# Side chains at the interface of a minibinder and a DUF2750 protein

The starting design is an 80-residue minibinder that lays its first strand alongside a strand of its target, a DUF2750 domain-containing protein from Solirubrobacter. All structures and changes in binding described here are computed predictions, not laboratory measurements.

Target sequence: MSTTEELQKRYDAWVDAVLAGGEIWIVGDDEHNTVFEDPEEDRDLNLLFSSRADAERHPEHGQVQAPPLPLADFPEVLDRVEARGEGLALWHGESWIVADPGPLAAELRERRGP

Starting binder sequence: LENVPFRVYRLKSSSPENPILWVLVGNRQFRVEVRKRPGLGLADADLTAKKPSREVAEIIRRRLSERYRIASFRVEREPQ

In silico complex, binder last:
């Protein structure tokens, strides 16, 4: 399996899990959500987990935030992330992938609806 | 190797003196903690992976040396 095919599978798995669960989980502290810097693209990456269990397995990234982001509101959240010039780090299971908010928002709107 | 994606992402909450990096080499992912020594600009690095390999660790060491003056580079296996 090529590197590109493996990364596509990670992206698809994240999307499928979110479509099934309806919730997107974030971590952080009292003041800030956890993000990564991407110096290559000169932007921050917002860390998003497809399940609470996945977020809980990585306490070094911060505390799991409640309530999660509901899928129904999530495409508009992604539009704001894109407007800020930020990216995403999508975490599912033990793997992650960097993604862009615009294309993800478009796909979720198409497959999930408003 | 030249065709394998290599990307480095820094955990923003980590300190400038102890950056925590997430590194992608192809489809493999790694956590690297860098600890800058006072003075001289030297740093130590610890790479953590579930299935470390000497070849990939050396690629990461060489690419990180473009940004940090690495004095020591340790590789640890992540528990299952």
């Amino acid at each position: 399996m090529s590197t590109t095919e493996e990364l596509q599978k990670r992206y698809d798995a994240w999307v499928d899990a979110v479509l099934a669960g309806g919730e997107i989980w974030i971590v952080g502290d009292d003041e800030h959500n956890t993000v990564f810097e991407d110096p290559e693209e000169d932007r921050d990456l917002n860390l998003l987990f497809s399940s609470r269990a996945d977020a809980e397995r990585h306490p070094e990234h911060g505390q799991v935030q409640a309530p999660p982001l509901p899928l129904a509101d999530f495409p508009e959240v992604l539009d704001r992330v894109e407007a800020r010039g930020e990216g995403l780090a999508l975490w599912h299971g033990e793997s992650w992938i960097v993604a862009d908010p615009g294309p993800l928002a478009a796909e979720l709107r198409e497959r999930r609806g408003p | 190797l030249e065709n394998v994606p290599f990307r480095v992402y820094r955990l923003k909450s980590s300190s400038p003196e102890n950056p925590i990096l997430w590194v992608l080499v192809g489809n493999r992912q790694f956590r690297v903690e860098v600890r800058k020594r006072p003075g001289l600009g030297l740093a130590d690095a610890d790479l953590t992976a579930k299935k470390p390999s000497r070849e990939v660790a050396e690629i990461i060491r060489r690419r990180l040396s473009e940004r940090y003056r690495i004095a020591s580079f340790r590789v640890e296996r992540e528990p299952q």

Binder R10 and K12 pair their backbones with target E37 and V35, and form salt bridges with target E37 and D44, respectively. Binder Y9 lies against target F36, D38, L45, W96 and V98. Binder L11 also meets target F36, while binder W22, on the second strand, sits among target F36, H61, W91 and W96.

On the third strand, binder Q29 hydrogen-bonds to the target backbone at E94 and W96. From the binder's loops, K50 forms a salt bridge with target E94, and N27 reaches the target helix bearing T3, E6 and R10.

## Trial 1: L11->P

The substitution L11->P, in the binder's first strand, ranks lower than the starting design and is dropped. Leucine rests against target F36, whereas the proline variant cannot be placed reliably on the target. Proline lacks an amide hydrogen and restricts the backbone, so it may distort the stretch that pairs with the target's strand.

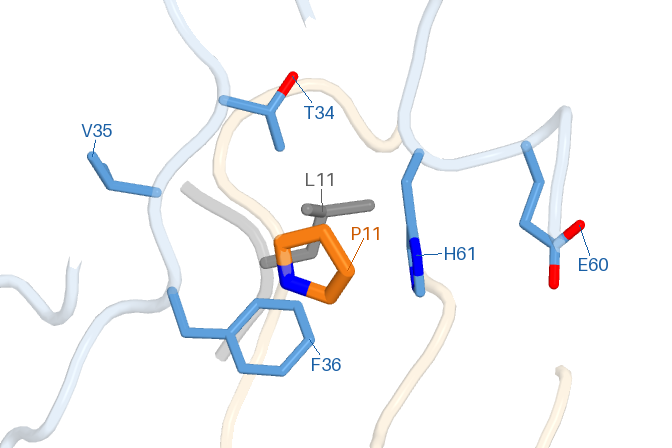
Binder L11->P near target V35, F36 and H61, with the old side chain in gray, the new one in orange and target residues in blue. Here and below, any dashes link polar atoms that lie close in one sampled model; the description keeps to bonds found in a majority of the models.

## Trial 2: N27->E

In a binder loop, N27->E is strongly favored by the calculation and gives the best design so far. Like asparagine, glutamate contacts target E6 and makes a backbone hydrogen bond to target R10, but it hydrogen-bonds to target T3 where asparagine only rests against it. A carboxylate is a good acceptor, and negative charge often suits the beginning of a helix, which may explain the gain.

Distant contacts shift too and could contribute: binder L11 reaches target E60, and binder W22 trades target H61 for H58 and P59.

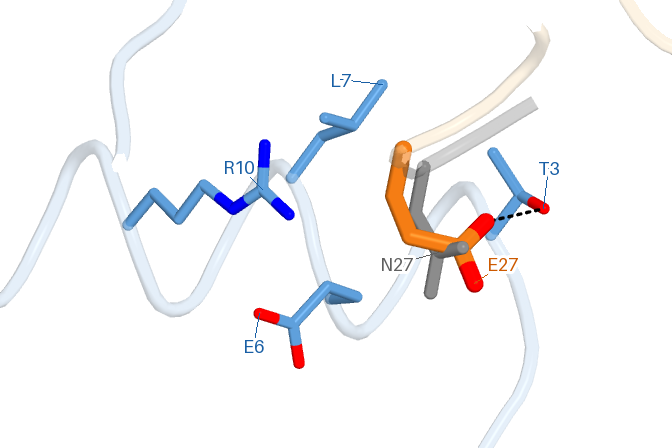
Binder N27->E beside target T3, E6, L7 and R10.

## Trial 3: L11->P

Made on the design carrying E27, L11->P ranks far lower than the best design so far. Here leucine touches target F36 and E60, and proline again leaves the binding arrangement uncertain. The altered loop apparently cannot compensate for a proline in the pairing strand, and leucine stays.

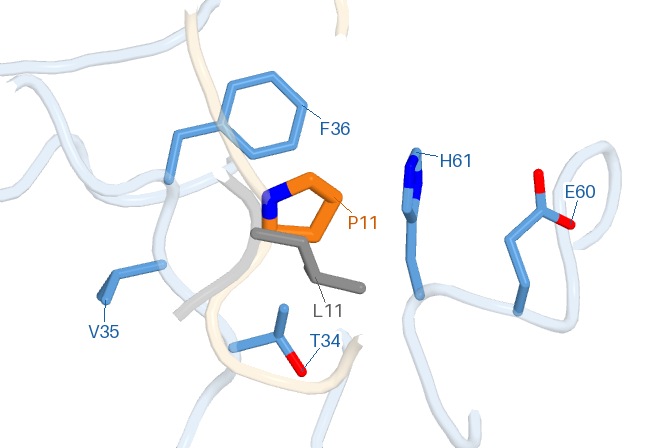
Binder L11->P with target T34, V35, F36, E60 and H61.

## Trial 4: F6->M

The calculation favors F6->M, in the binder's first strand, and the substitution is carried forward with E27. Phenylalanine has no persistent contact with the target, and methionine only grazes target E40. Next door, however, binder R7 gains a salt bridge with that glutamate. A flexible chain in place of a rigid ring may help its neighbor settle, although methionine's own contacts explain little.

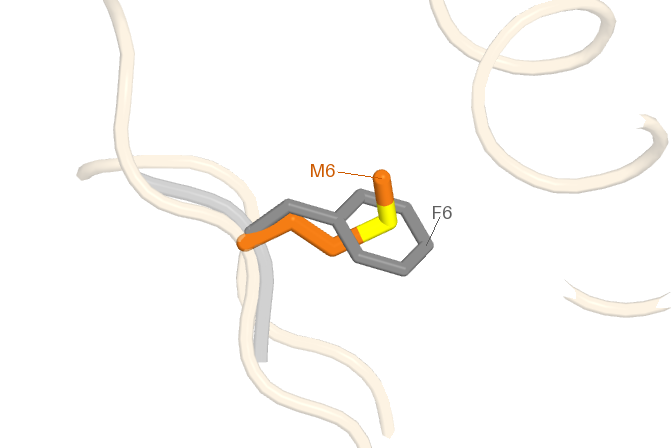
Binder F6->M, with no target residue near enough to be drawn.

## Trial 5: E27->N

Restoring the binder's original loop residue with E27->N ranks lower, so glutamate is retained. Asparagine keeps the backbone hydrogen bond to target R10, lies against target E6 and L7, and hydrogen-bonds to E6. The bond to target T3 disappears. Together with trial 2, this suggests that the T3 bond, or the charge that comes with it, is worth more than asparagine's alternative contacts.

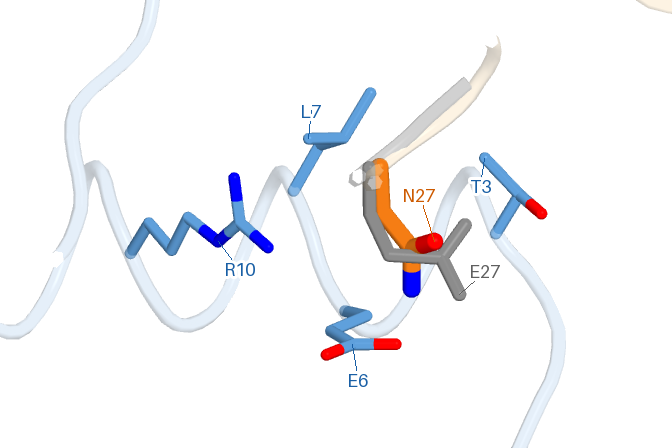
Binder E27->N next to target T3, E6, L7 and R10.

## Trial 6: R31->N

On the binder's third strand, R31->N is strongly disfavored and is set aside. Arginine forms a salt bridge with target E60, while the shorter, neutral asparagine finds no lasting partner. Binder W22 also shifts, leaving target H58 and meeting target L47. Both reach and positive charge probably matter in engaging this acidic part of the target.

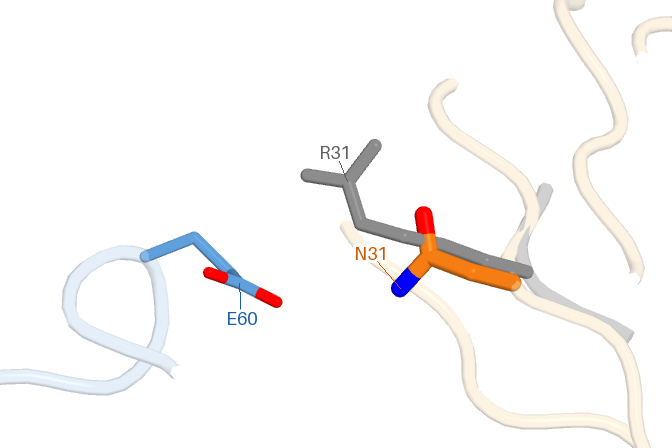
Binder R31->N and target E60.

## Trial 7: K12->F

With K12->F, just past the binder's first strand, the design ranks far lower. Phenylalanine preserves the backbone pairing with target V35 and still lies against target V35 and E37, but it loses lysine's contact and salt bridge with target D44. Since the pairing survives, the likely cost is exchanging a complementary charge for a nonpolar ring among acidic residues. Lysine is kept.

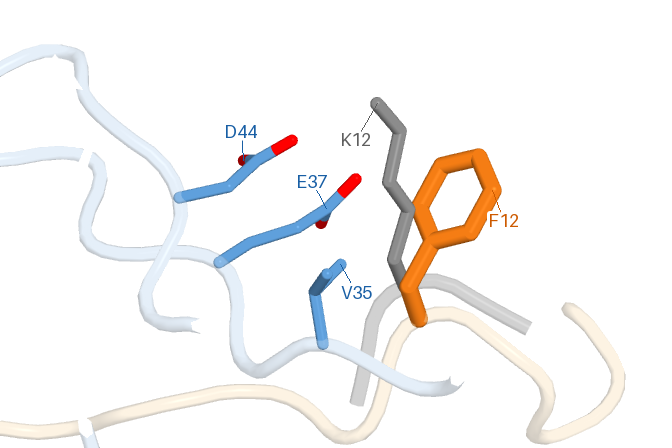
Binder K12->F among target V35, E37 and D44.

## Trial 8: R7->Y

The first-strand substitution R7->Y is heavily disfavored by the calculation and is not adopted. Arginine lies along target E40 and forms a salt bridge with it, whereas tyrosine makes only glancing contact. The target loop here carries both E40 and E41, so a long, positive side chain plausibly suits it much better than a neutral ring.

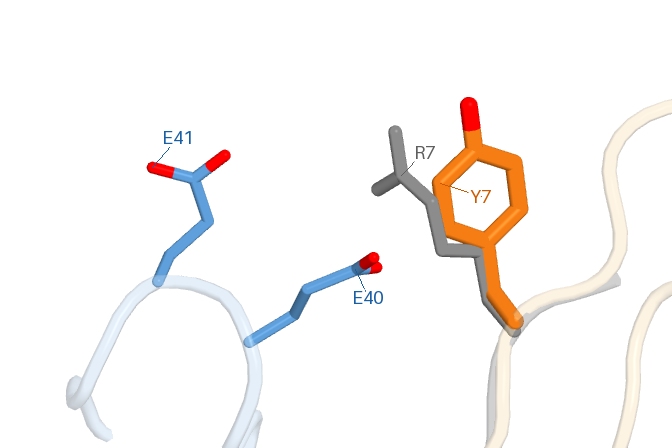
Binder R7->Y near target E40 and E41.

## Trial 9: L24->V

L24->V, on the binder's second strand, ranks lower, and leucine remains. Both residues touch target W96, but with valine present, binder W22 loses contact with target H58 and W96, while binder R31 gains packing against target E60. Valine is shorter and branches closer to the backbone, which may unsettle the surrounding fit. Even a conservative substitution can keep its own partner while changing those of its neighbors.

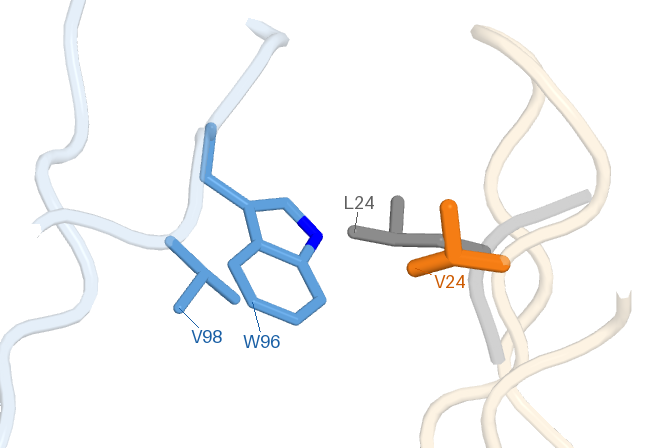
Binder L24->V beside target W96 and V98.

## Trial 10: Q29->L

The calculation strongly disfavors Q29->L on the binder's third strand, so glutamine stays. In the best design so far, glutamine hydrogen-bonds to target R10 and to the backbone of target E94 and W96, while resting against target S95 and W96. Leucine contacts target W91 and W96, but its side chain cannot make hydrogen bonds.

Binder Y9 also loses target F36, and binder W22 and L24 both lose target W96. The glutamine amide may therefore help hold the surrounding hydrophobic surfaces in register.

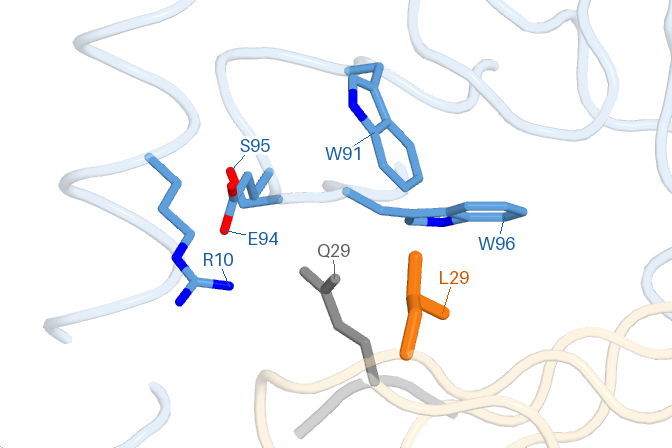
Binder Q29->L with target R10, W91, E94, S95 and W96.

## Trial 11: Q29->Y

At the same binder position, Q29->Y ranks far lower and is discarded. Tyrosine leans on target W96 but reproduces none of glutamine's hydrogen bonds, despite its hydroxyl group. Binder E27 gains packing with target R10 yet loses its bond to target T3, and packing is lost between binder L24 and target W96 and between binder K50 and target E94. A polar group seems useful here only if it has suitable reach and geometry.

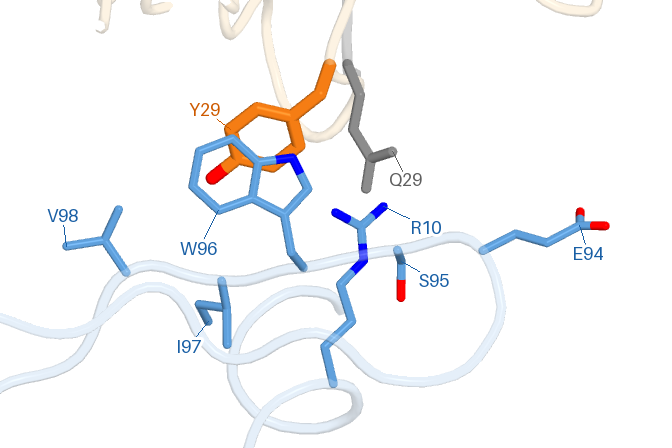
Binder Q29->Y near target R10 and the stretch from E94 to V98.

## Trial 12: Y9->K

Introducing Y9->K into the binder's first strand makes the design rank far lower. Tyrosine covers a largely hydrophobic patch formed by target F36, L45, W96 and V98, along with D38. The lysine variant yields no dependable arrangement of the complex, so its contacts are unknown. Although the target is rich in acidic residues, this patch probably needs a ring's broad surface more than a positive charge. Tyrosine is retained.

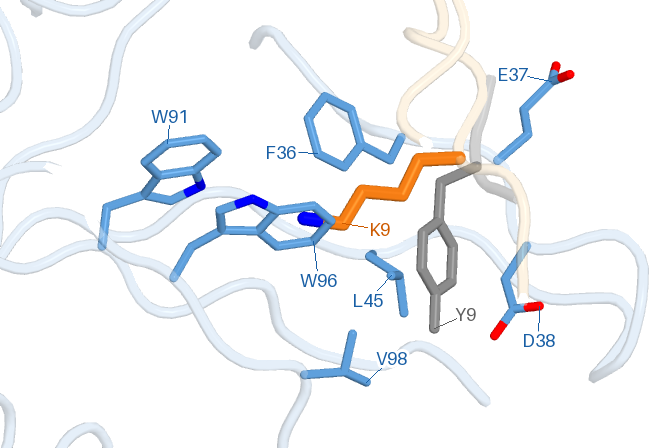
Binder Y9->K, with the variant overlaid on the earlier design's pose, among target F36, D38, L45, W96 and V98.

## Trial 13: G26->V

The binder loop substitution G26->V is strongly disfavored, leaving glycine in place. Glycine only brushes target T3 and L7, yet with valine the binder's position on the target becomes uncertain. Glycine can adopt backbone angles that are difficult for valine, and it needs little room. Either loop strain or crowding could be responsible, and the contacts do not distinguish them.

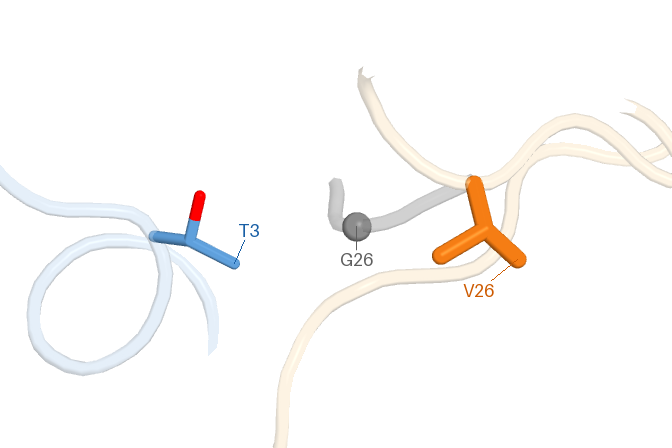
Binder G26->V near target T3, with the variant superimposed on the earlier design's pose.

## Trial 14: W22->I

W22->I, on the binder's second strand, ranks far below the best design so far and is dropped. Tryptophan spans target F36, H58, P59, E60, W91 and W96, and hydrogen-bonds to E60. No trustworthy placement emerges for the isoleucine variant. Hydrophobicity alone appears insufficient, since a small branched chain offers neither the broad face nor the hydrogen-bond donor of the indole ring.

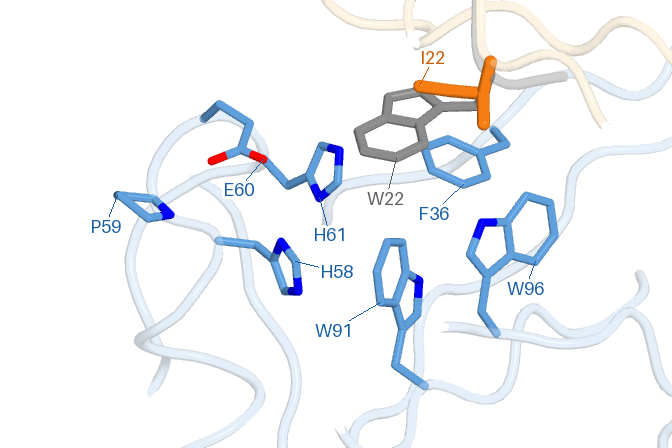
Binder W22->I amid target F36, H58, P59, E60, W91 and W96.

## Trial 15: R10->H

In the binder's first strand, R10->H leaves the ranking essentially unchanged, and the best design so far stays as it is. Histidine keeps the backbone pairing with target E37, replacing arginine's packing and salt bridge there with a hydrogen bond. This suggests that the salt bridge is dispensable at this position.

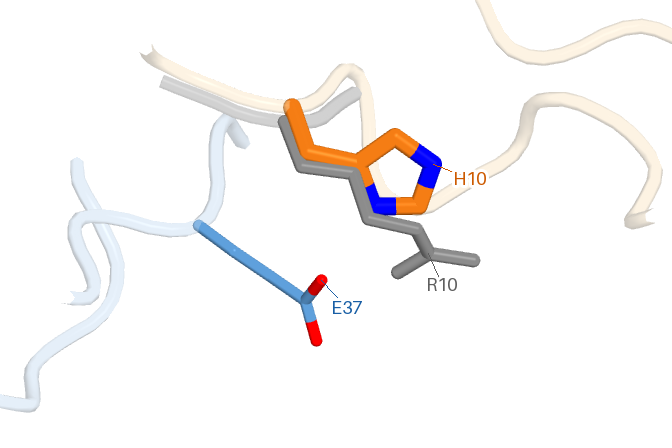
Binder R10->H beside target E37.

## Trial 16: R10->I

The binder substitution R10->I ranks higher and joins M6 and E27 in the best design so far. Isoleucine retains only the backbone pairing with target E37, giving up arginine's packing and salt bridge, and binder K12 loses its packing against target D44.

The contacts do not explain the gain. One possibility is that isoleucine, a beta-branched residue well suited to strands, steadies the backbone pairing that all the residues tried here share.

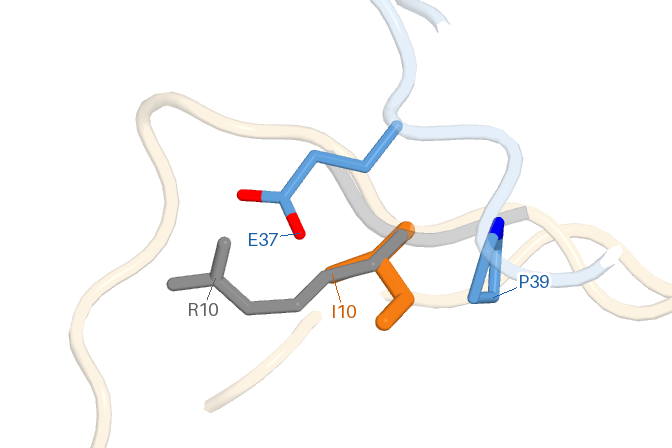
Binder R10->I with target E37 and P39.

## Trial 17: Q29->Y

On the binder that now carries I10, Q29->Y is strongly disfavored by the calculation. Glutamine's hydrogen bonds to the backbone of target E94 and W96 give way to simple contact with W96. Binder L24 loses target W96 and binder E27 loses target L7, although binder K12 regains packing with target D44. The repeated result supports a specific role for the amide, and glutamine is kept.

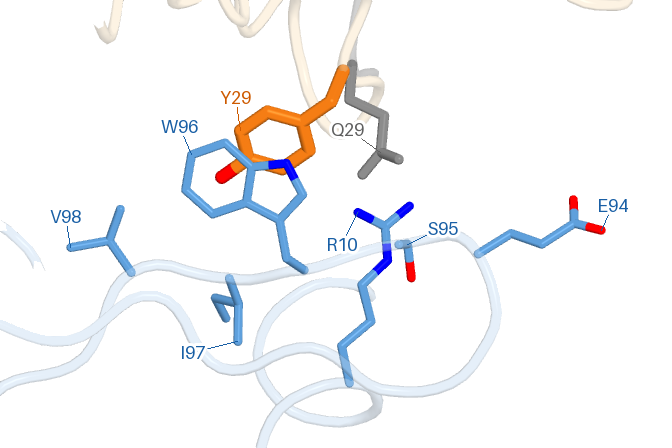
Binder Q29->Y alongside target R10, E94, S95 and W96.

## Trial 18: L24->W

Enlarging a second-strand binder residue with L24->W ranks far lower, so leucine stays. Leucine touches only target W96, while tryptophan also reaches target L7 and I97. Meanwhile, binder E27 loses target L7, and binder Q29 gains packing with target W96 but loses its hydrogen bond to the backbone of target E94. The larger ring seems to win its extra contacts by displacing well-placed neighbors.

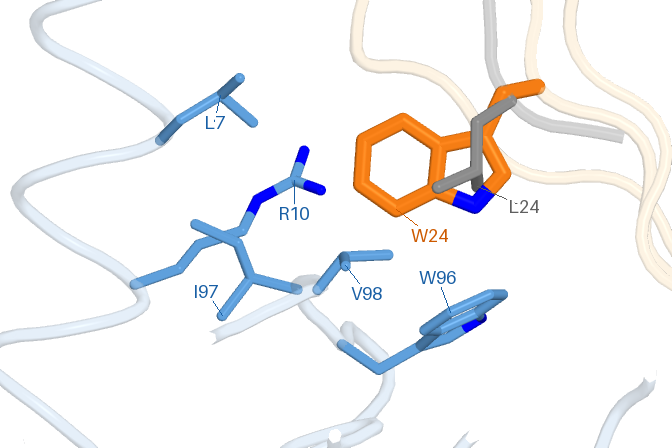
Binder L24->W near target L7, R10, W96, I97 and V98.

## Trial 19: Y9->W

The aromatic exchange Y9->W, in the binder's first strand, is strongly disfavored and is not carried forward. Tryptophan meets the same target residues as tyrosine: F36, D38, L45, W96 and V98. The contacts therefore do not account for the drop. The bulkier ring may fit less comfortably, as having the same neighbors does not guarantee the same quality of packing.

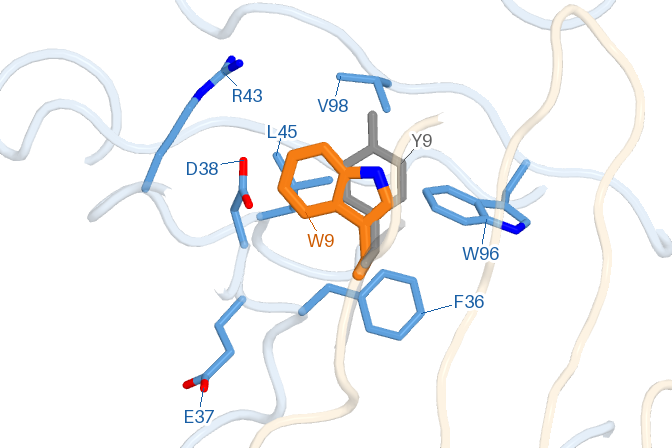
Binder Y9->W among target F36, D38, L45, W96 and V98.

## The final design

The best design overall comes from trial 16 and combines F6->M, R10->I and N27->E. It ranks far higher than the starting design, and its interface is predicted with confidence.

Final binder sequence: LENVPMRVYILKSSSPENPILWVLVGERQFRVEVRKRPGLGLADADLTAKKPSREVAEIIRRRLSERYRIASFRVEREPQ

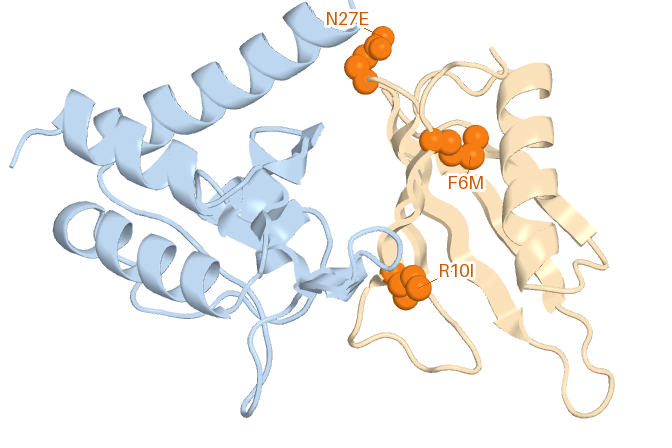
The whole final complex, with the target in pale blue, the binder in pale orange and the side chains from F6->M, R10->I and N27->E as orange spheres.

## What this target wants from a binder

The predictions favor a binder whose backbone pairs with target E37 and V35 through positions 10 and 12, next to a closely fitted hydrophobic surface. Tyrosine suits binder position 9, against target F36, L45, W96 and V98. Tryptophan suits binder position 22, among target F36, H58, H61, W91 and W96. Leucines at binder positions 11 and 24 complete the cover of target F36 and W96.

Around this center, the predictions favor specific polar partners. Binder Q29 supplies an amide for the target backbone at E94 and W96, and binder E27 an acceptor for target T3. Long, positive side chains at binder positions 7, 12 and 31 meet target E40 and E41, D44, and E60, respectively. Charge is not needed everywhere: isoleucine outranks arginine at binder position 10. Methionine is preferred to phenylalanine at binder position 6, perhaps indirectly.

The binder changes to avoid, according to the calculation, are proline at 11, valine in place of the loop glycine at 26, and the neutral replacements tried at 7, 12 and 31. It also disfavors leucine or tyrosine at 29, lysine or tryptophan at 9, isoleucine at 22, and both the smaller valine and the larger tryptophan at 24. Across these central positions, the predictions favor side chains whose shape fits the target while leaving their neighbors' contacts intact.